# Mutating a minibinder against a Nitrospirota DUF507 protein

Target, a DUF507-containing protein or one domain of it: MRVPKSWLPIIAKKIVSRIVSGGLVESKVPINELFRQTEALLYDELTVEDRLADEVRQILKSFDGEIERKRLDYKALFDMTKRRLIKERNIVI

Starting binder, 85 residues: MSKKERLKKKLKKLKILAKILKKAAKKYFNKYFDKFKKEYKKAKDDPEKIEKLEEEFIDGAVDFYTPYILAILLEKEIEEELENA

The predicted pose of the binder on its target:
């Protein structure tokens, strides 16, 4: 994640305050729940690439034997697999 | 058109808008973060300059992401109305 995790509550609180003070949302949930939802949304958006990289590593781990036997370029396979998933899933990085 | 069909149509349009806003927010965030990293290096561990840069970056992130978060919260409101309709 590009920003410190401790910044997310700060950013989320400022966003929710702006939205609520503007009367832009009439949610039935308490303001603390709006804060938690916003923080979770920010966390998800700011960790997408990290989570994708973890998934690519898991995919390639199941091929560790073949990669080693055939002397395949792990970095090239990682980059190719990552780009394919980004395209197939319409991920915004 | 029924209320349910109107809400579904609104939700579809809002989902398209949220996707656009997310893309815009990430684009601005990435550009602003690159600028922040350069200015952070120039601060050379000056605590007052670093604190000001961090505050400015946080305010920028708030500006970039508020429209996106609003769109998602409005989606949630419409989805709740559809469940009760």
């Amino acid at each position: 994640m590009r920003v410190p995790k401790s910044w997310l509550p700060i950013i989320a609180k400022k966003i929710v305050s702006r939205i609520v003070s503007g009367g832009l949302v009439e949610s039935k949930v308490p303001i603390n729940e709006l804060f938690r939802q916003t923080e979770a949304l920010l966390y998800d958006e700011l960790t997408v690439e990290d989570r994708l990289a973890d998934e690519v590593r898991q995919i390639l781990k199941s091929f560790d034997g073949e990669i080693e036997r055939k002397r395949l370029d792990y970095k090239a396979l990682f980059d190719m697999t990552k780009r394919r998933l980004i395209k197939e899933r319409n991920i915004v990085i | 058109m029924s209320k349910k069909e109107r809400l579904k149509k609104k939700l579809k349009k809002l989902k398209i808008l949220a996707k656009i806003l997310k893309k815009a927010a990430k684009k601005y965030f990435n550009k602003y973060f690159d600028k922040f990293k350069k200015e952070y290096k120039k601060a050379k561990d000056d605590p007052e300059k670093i604190e000001k840069l961090e505050e400015e970056f946080i305010d920028g992130a708030v500006d970039f992401y508020t429209p996106y978060i609003l769109a998602i919260l409005l989606e949630k409101e419409i989805e709740e109305e559809l469940e009760n309709a």

The target's site includes nonpolar helical residues (W7, I11, I15, I19, L34, L41, L42), charged ones (K14, R18, E45), and loops around R2, V25 and V92. Two binder helices face it. All structures and outcomes here come from prediction, and none from experiment. Mutations are always in the binder, and each mutant is built on and compared with the incumbent, the best design so far.

## Mutant 1

Problem: How does V62N + L74E, in helix 2, fare?

Solution: It ranks worse. V62 packs against target I11, I15 and K14, whereas asparagine loses I11. E74 gives up leucine's contact with target V25. Both put polar groups against nonpolar surface, which probably costs packing.

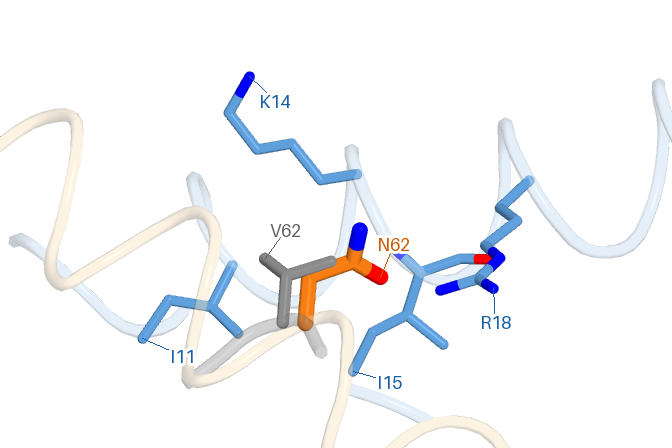
V62N is shown with target I11, K14, I15 and R18 (old side chain gray, new orange, target blue). The close-ups each come from a single predicted structure, whose polar contacts are dashed; some don't hold up in repeat predictions, and the text doesn't count them.

## Mutant 2

Problem: What does N30K + V62A + E77D do?

Solution: It is predicted to destabilize the complex. K30 loses the hydrogen bond to target R2. Small A62 touches target K14 and R18 but neither isoleucine. The shorter D77 drops glutamate's hydrogen bonds to the backbone of target E26 and S27. Any of these could contribute.

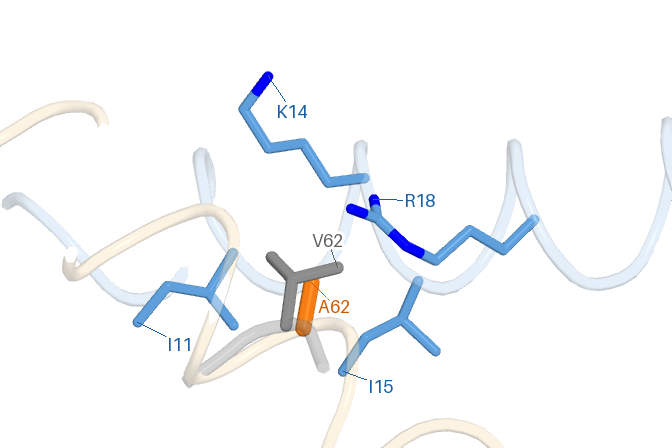
V62A is shown with target I11, K14, I15 and R18.

## Mutant 3

Problem: Where does E54V + V62L, in helix 2, rank?

Solution: It is inferior by the score. V54 touches target W7 as glutamate does, but L62 loses target I11. All three replacements of V62 miss I11, suggesting that valine's shape matters, though none is tested alone.

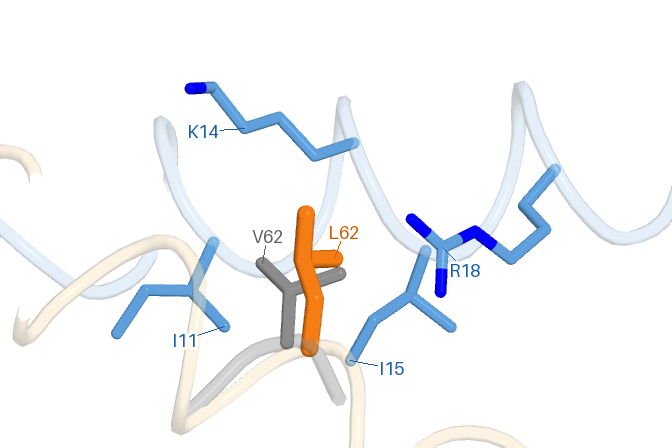
V62L is shown with target I11, K14, I15 and R18.

## Mutant 4

Problem: What follows from replacing two helix 2 aromatics, F57L + Y65M?

Solution: A weaker binder is expected. L57 keeps target W7 but loses V3, while M65 keeps target L42 and adds E45. Binder D59 also loses its salt bridge to target K14. The flexible replacements may fill space less well than the rings.

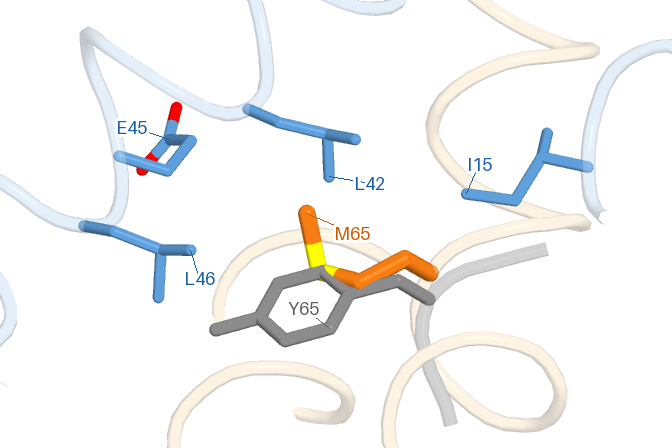
Y65M is shown with target I15, L42, E45 and L46.

## Mutant 5

Problem: How does D63E + Y68L, in helix 2, compare?

Solution: It ranks about the same. E63 loses aspartate's salt bridge to target R18, and L68 rests against target E45 without tyrosine's hydrogen bond. Neither bond appears essential, although new packing elsewhere may compensate.

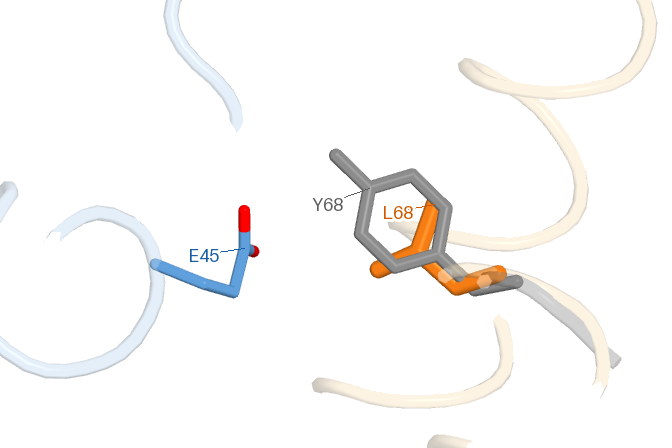
Y68L is shown with target E45.

## Mutant 6

Problem: What is the effect of K26D + F33W, in helix 1?

Solution: It is predicted to destabilize the complex greatly. K26 forms a salt bridge with target E45, hydrogen-bonds to the backbone of E45 and V92, and packs on I93. Aspartate loses these and brings a negative charge near E45, so repulsion is the likely cause. W33 keeps target R2 and adds V3.

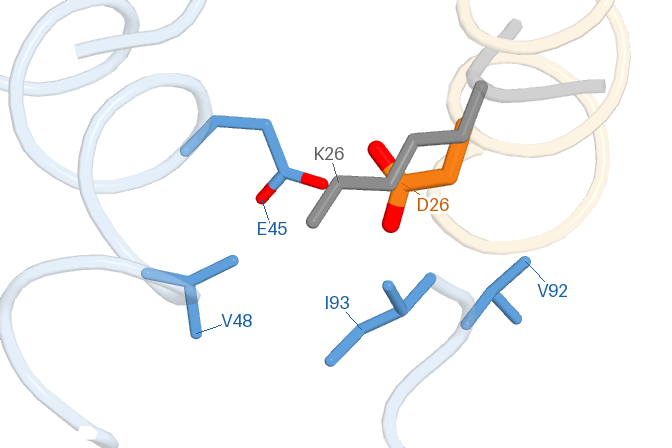
K26D is shown with target E45, V48, V92 and I93.

## Mutant 7

Problem: How does K26R + E39A, also in helix 1, rank?

Solution: It is level with the incumbent. R26 loses lysine's backbone hydrogen bonds but keeps the salt bridge to target E45, suggesting that charge matters most here. Position 39 has no lasting target contact either way.

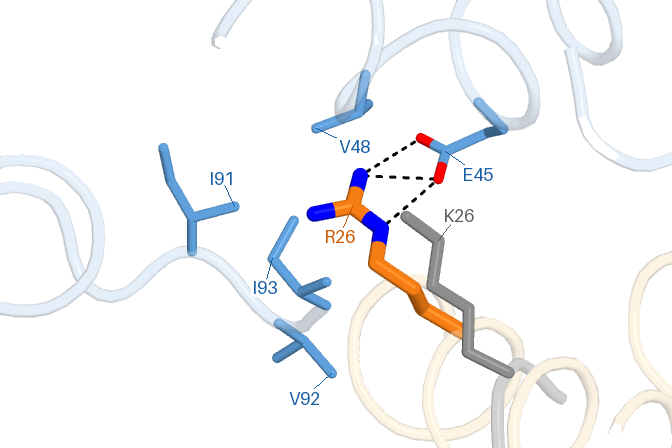
K26R is shown with target E45, V48, I91, V92 and I93.

## Mutant 8

Problem: What does E54F + L70V, in helix 2, change?

Solution: The ranking hardly moves. F54 adds target I10 to its W7 contact, but binder I58 loses both, so the gain may be just an exchange. V70 keeps target I19 and L24 and adds V25.

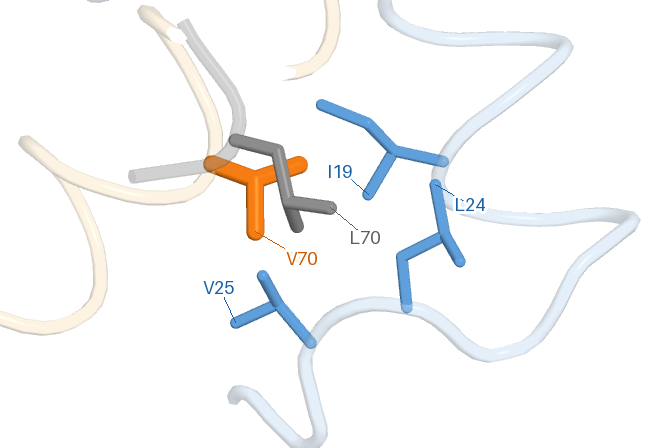
L70V is shown with target I19, L24 and V25.

## Mutant 9

Problem: How does K23Q + I58L + Y68W, spanning both helices, fare?

Solution: It scores much like the incumbent. Q23 largely withdraws from target V92. L58 keeps target W7 and I11 but loses I10 and K14. W68 trades the hydrogen bond to target E45 for packing on L41. These positions seem tolerant.

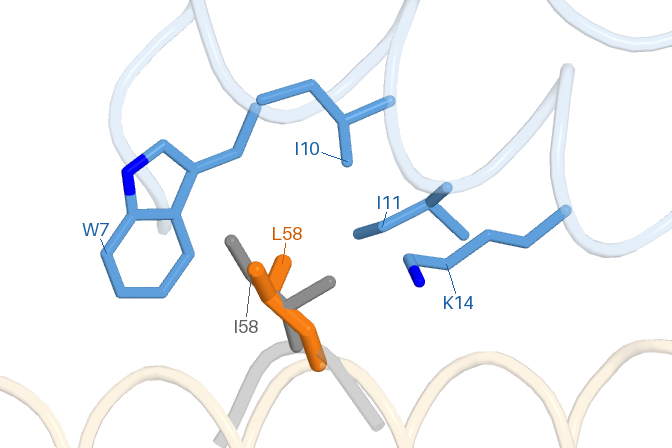
I58L is shown with target W7, I10, I11 and K14.

## Mutant 10

Problem: Where does F33H + I58L + I69F rank?

Solution: It ranks far worse. I69 nestles among target I15, I19, T38 and L41; phenylalanine loses I19 and T38 and touches L42 instead. H33 adds a hydrogen bond to the backbone of target R2, and L58 behaves as in mutant 9, where it is tolerated. A poorly fitting ring at 69 is therefore plausible, though H33 is not excluded.

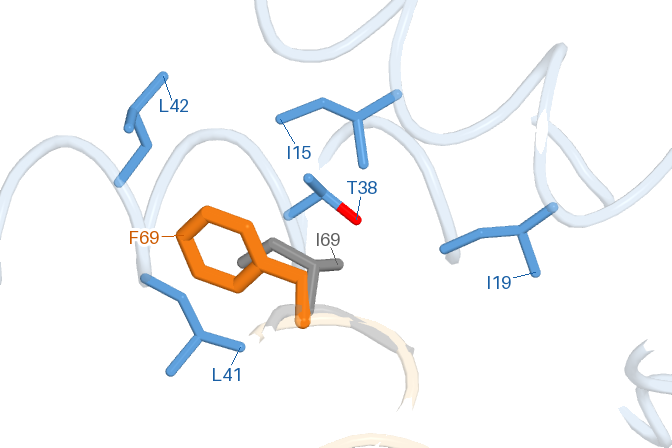
I69F is shown with target I15, I19, T38, L41 and L42.

## Mutant 11

Problem: What comes of enlarging a side chain in each helix, F33W + L73F?

Solution: The mutant is superior by the score and becomes the incumbent, carrying both mutations forward. W33 extends from target R2 to V3 and W7. F73 reaches target I19 and V25 as well as leucine's partner, L34. The larger rings probably bury more nonpolar surface, but their shares cannot be separated.

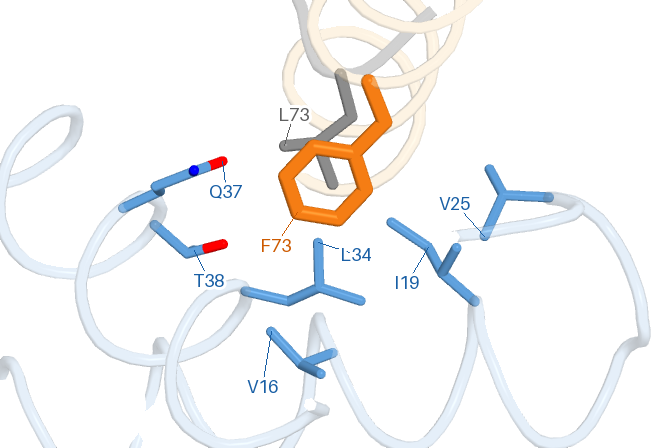
L73F is shown with target V16, I19, V25, L34, Q37 and T38.

## Mutant 12

Problem: What does shortening two helix 2 side chains, L70A + E80D, do?

Solution: Predicted stability is about unchanged. A70 keeps target I19 but loses L24, and D80 gives up only a marginal contact with target K28. Bulk at 70 seems dispensable.

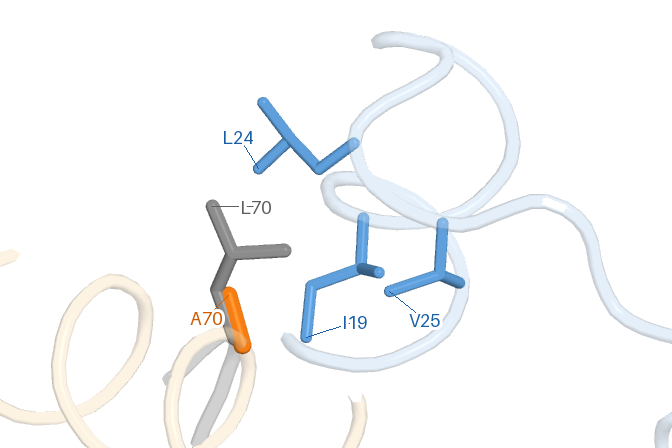
L70A is shown with target I19, L24 and V25.

## Mutant 13

Problem: How does F57W + I69M + E77V, in helix 2, compare?

Solution: A much weaker binder is expected. W57 retains target V3 and W7, but M69, like F69, exchanges target I19 and T38 for L42. V77 cannot hydrogen-bond through its side chain to target E26, and binder K26 loses its salt bridge. The repeated pattern casts suspicion on position 69 without isolating it.

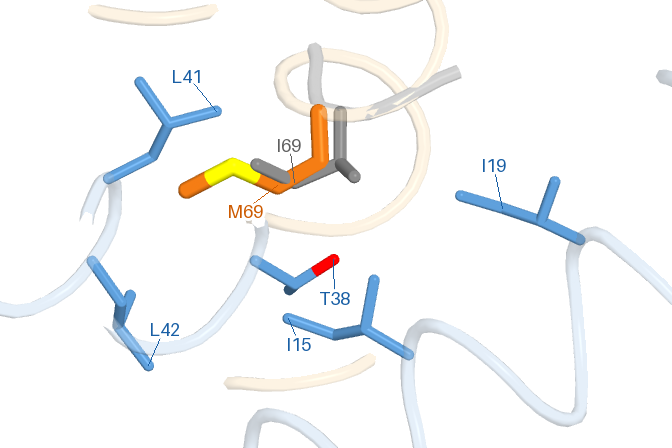
I69M is shown with target I15, I19, T38, L41 and L42.

## Mutant 14

Problem: What is the effect of F29L + A61P + K76R?

Solution: The rank stays about the same. L29 keeps target V3 but loses L46, and R76 hydrogen-bonds to target Q37, which lysine only touches. P61 meets target I11 as alanine does. Proline usually strains a helix, and the contacts do not explain its tolerance here.

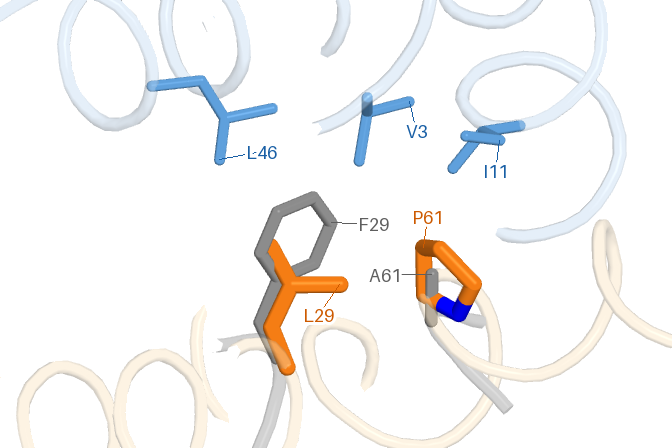
F29L and A61P are shown with target V3, I11 and L46.

## Mutant 15

Problem: How does W33F + I69W fare?

Solution: It is far inferior by the score. The binder cannot be placed reliably, so there are no new contacts to compare. Since the starting design docks with F33, the likelier cause is tryptophan overfilling the space that I69 occupies.

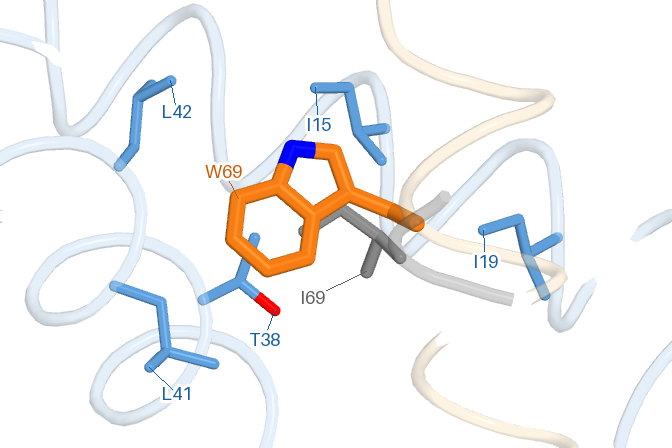
I69W is shown with target I15, I19, T38, L41 and L42.

## Mutant 16

Problem: Where does K19R + F57M + A61I, spanning both helices, rank?

Solution: It ranks better, and all three mutations pass into the new incumbent. Where K19 has no stable partner, R19 hydrogen-bonds to the side chain and backbone of target N90. M57 keeps target W7 but loses V3, while I61 adds W7 to alanine's I11 contact. Arginine's reach and fuller packing at 61 may both help, but neither is isolated.

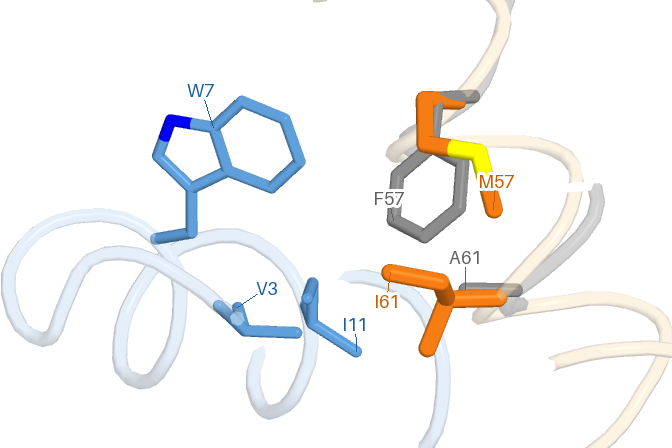
A61I and F57M are shown with target V3, W7 and I11.

## Mutant 17

Problem: What does I72M + E81D, in helix 2, change?

Solution: It is expected to bind about as well. Methionine packs against target L41 as isoleucine does, and position 81 stays clear of the target, so little change is plausible.

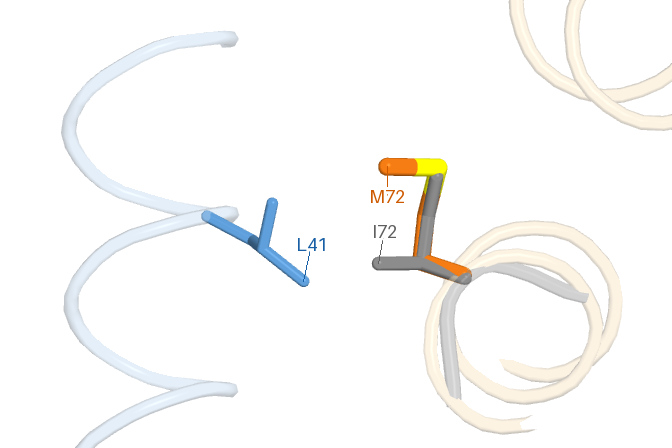
I72M is shown with target L41.

## Mutant 18

Problem: How does E54N + L70A + E77N compare?

Solution: It roughly ties with the incumbent. N54 still touches target W7, and A70 again loses target L24. N77 keeps the hydrogen bond to the backbone of target E26, so this contact apparently needs no negative charge.

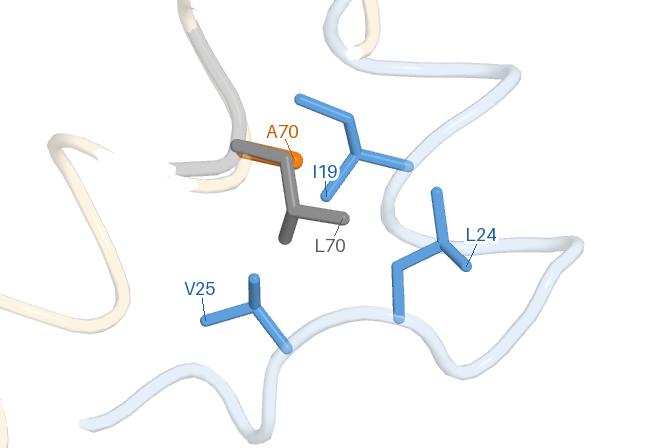
L70A is shown with target I19, L24 and V25.

## Mutant 19

Problem: What follows from F36Y + I58A + Y68L?

Solution: The ranking is essentially unchanged. Y36 preserves the ring contact with target W7. A58 keeps W7 and trades target K14 for I11, while L68 again loses the hydrogen bond to target E45. Neither 58 nor 68 seems to need its original side chain.

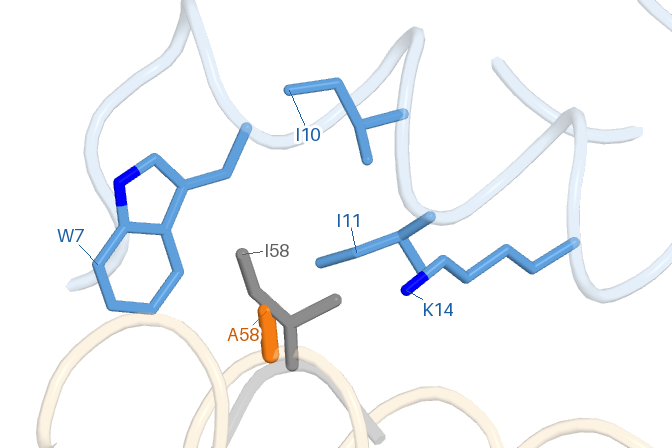
I58A is shown with target W7, I10, I11 and K14.

## The resulting design

Mutant 16 is the overall best. It carries K19→R + F33→W + F57→M + A61→I + L73→F, ranks better than the start, and has a confidently predicted interface.

Its sequence: MSKKERLKKKLKKLKILARILKKAAKKYFNKYWDKFKKEYKKAKDDPEKIEKLEEEMIDGIVDFYTPYILAIFLEKEIEEELENA

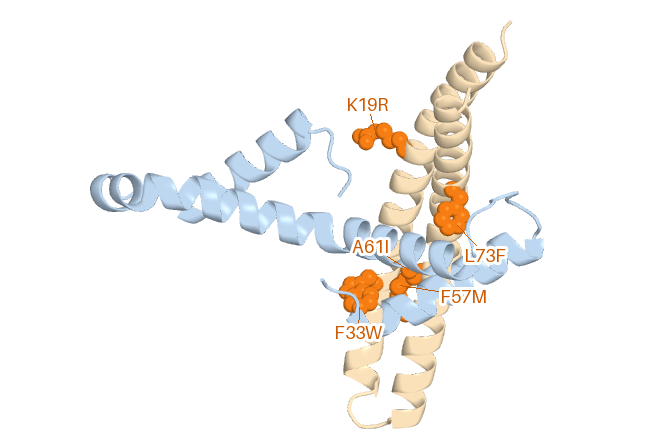
The whole complex is shown with the target pale blue, the binder pale orange and side chains differing from the start as orange spheres.

## What this target wants

The predictions favor a core of branched nonpolar side chains on helix 2: I69 among target I15, I19, T38 and L41, and V62 against target I11 and I15. Every mutant altering either ranks worse, far worse for 69, though always alongside other mutations.

Around that core, they favor large rings, with W33 over target R2, V3 and W7, and F73 against target I19, V25 and L34. They also favor I61 with M57 beside target W7, together with R19 reaching target N90. Position 26 appears to need lysine or arginine facing target E45, and 77 seems suited to a polar side chain that reaches the target's E26 backbone. Positions 54, 58, 68, 70 and 72 tolerate the changes seen in the level-ranking mutants.

The predictions argue against an acid at 26, aromatics or methionine at 69, and smaller, larger or polar replacements for V62.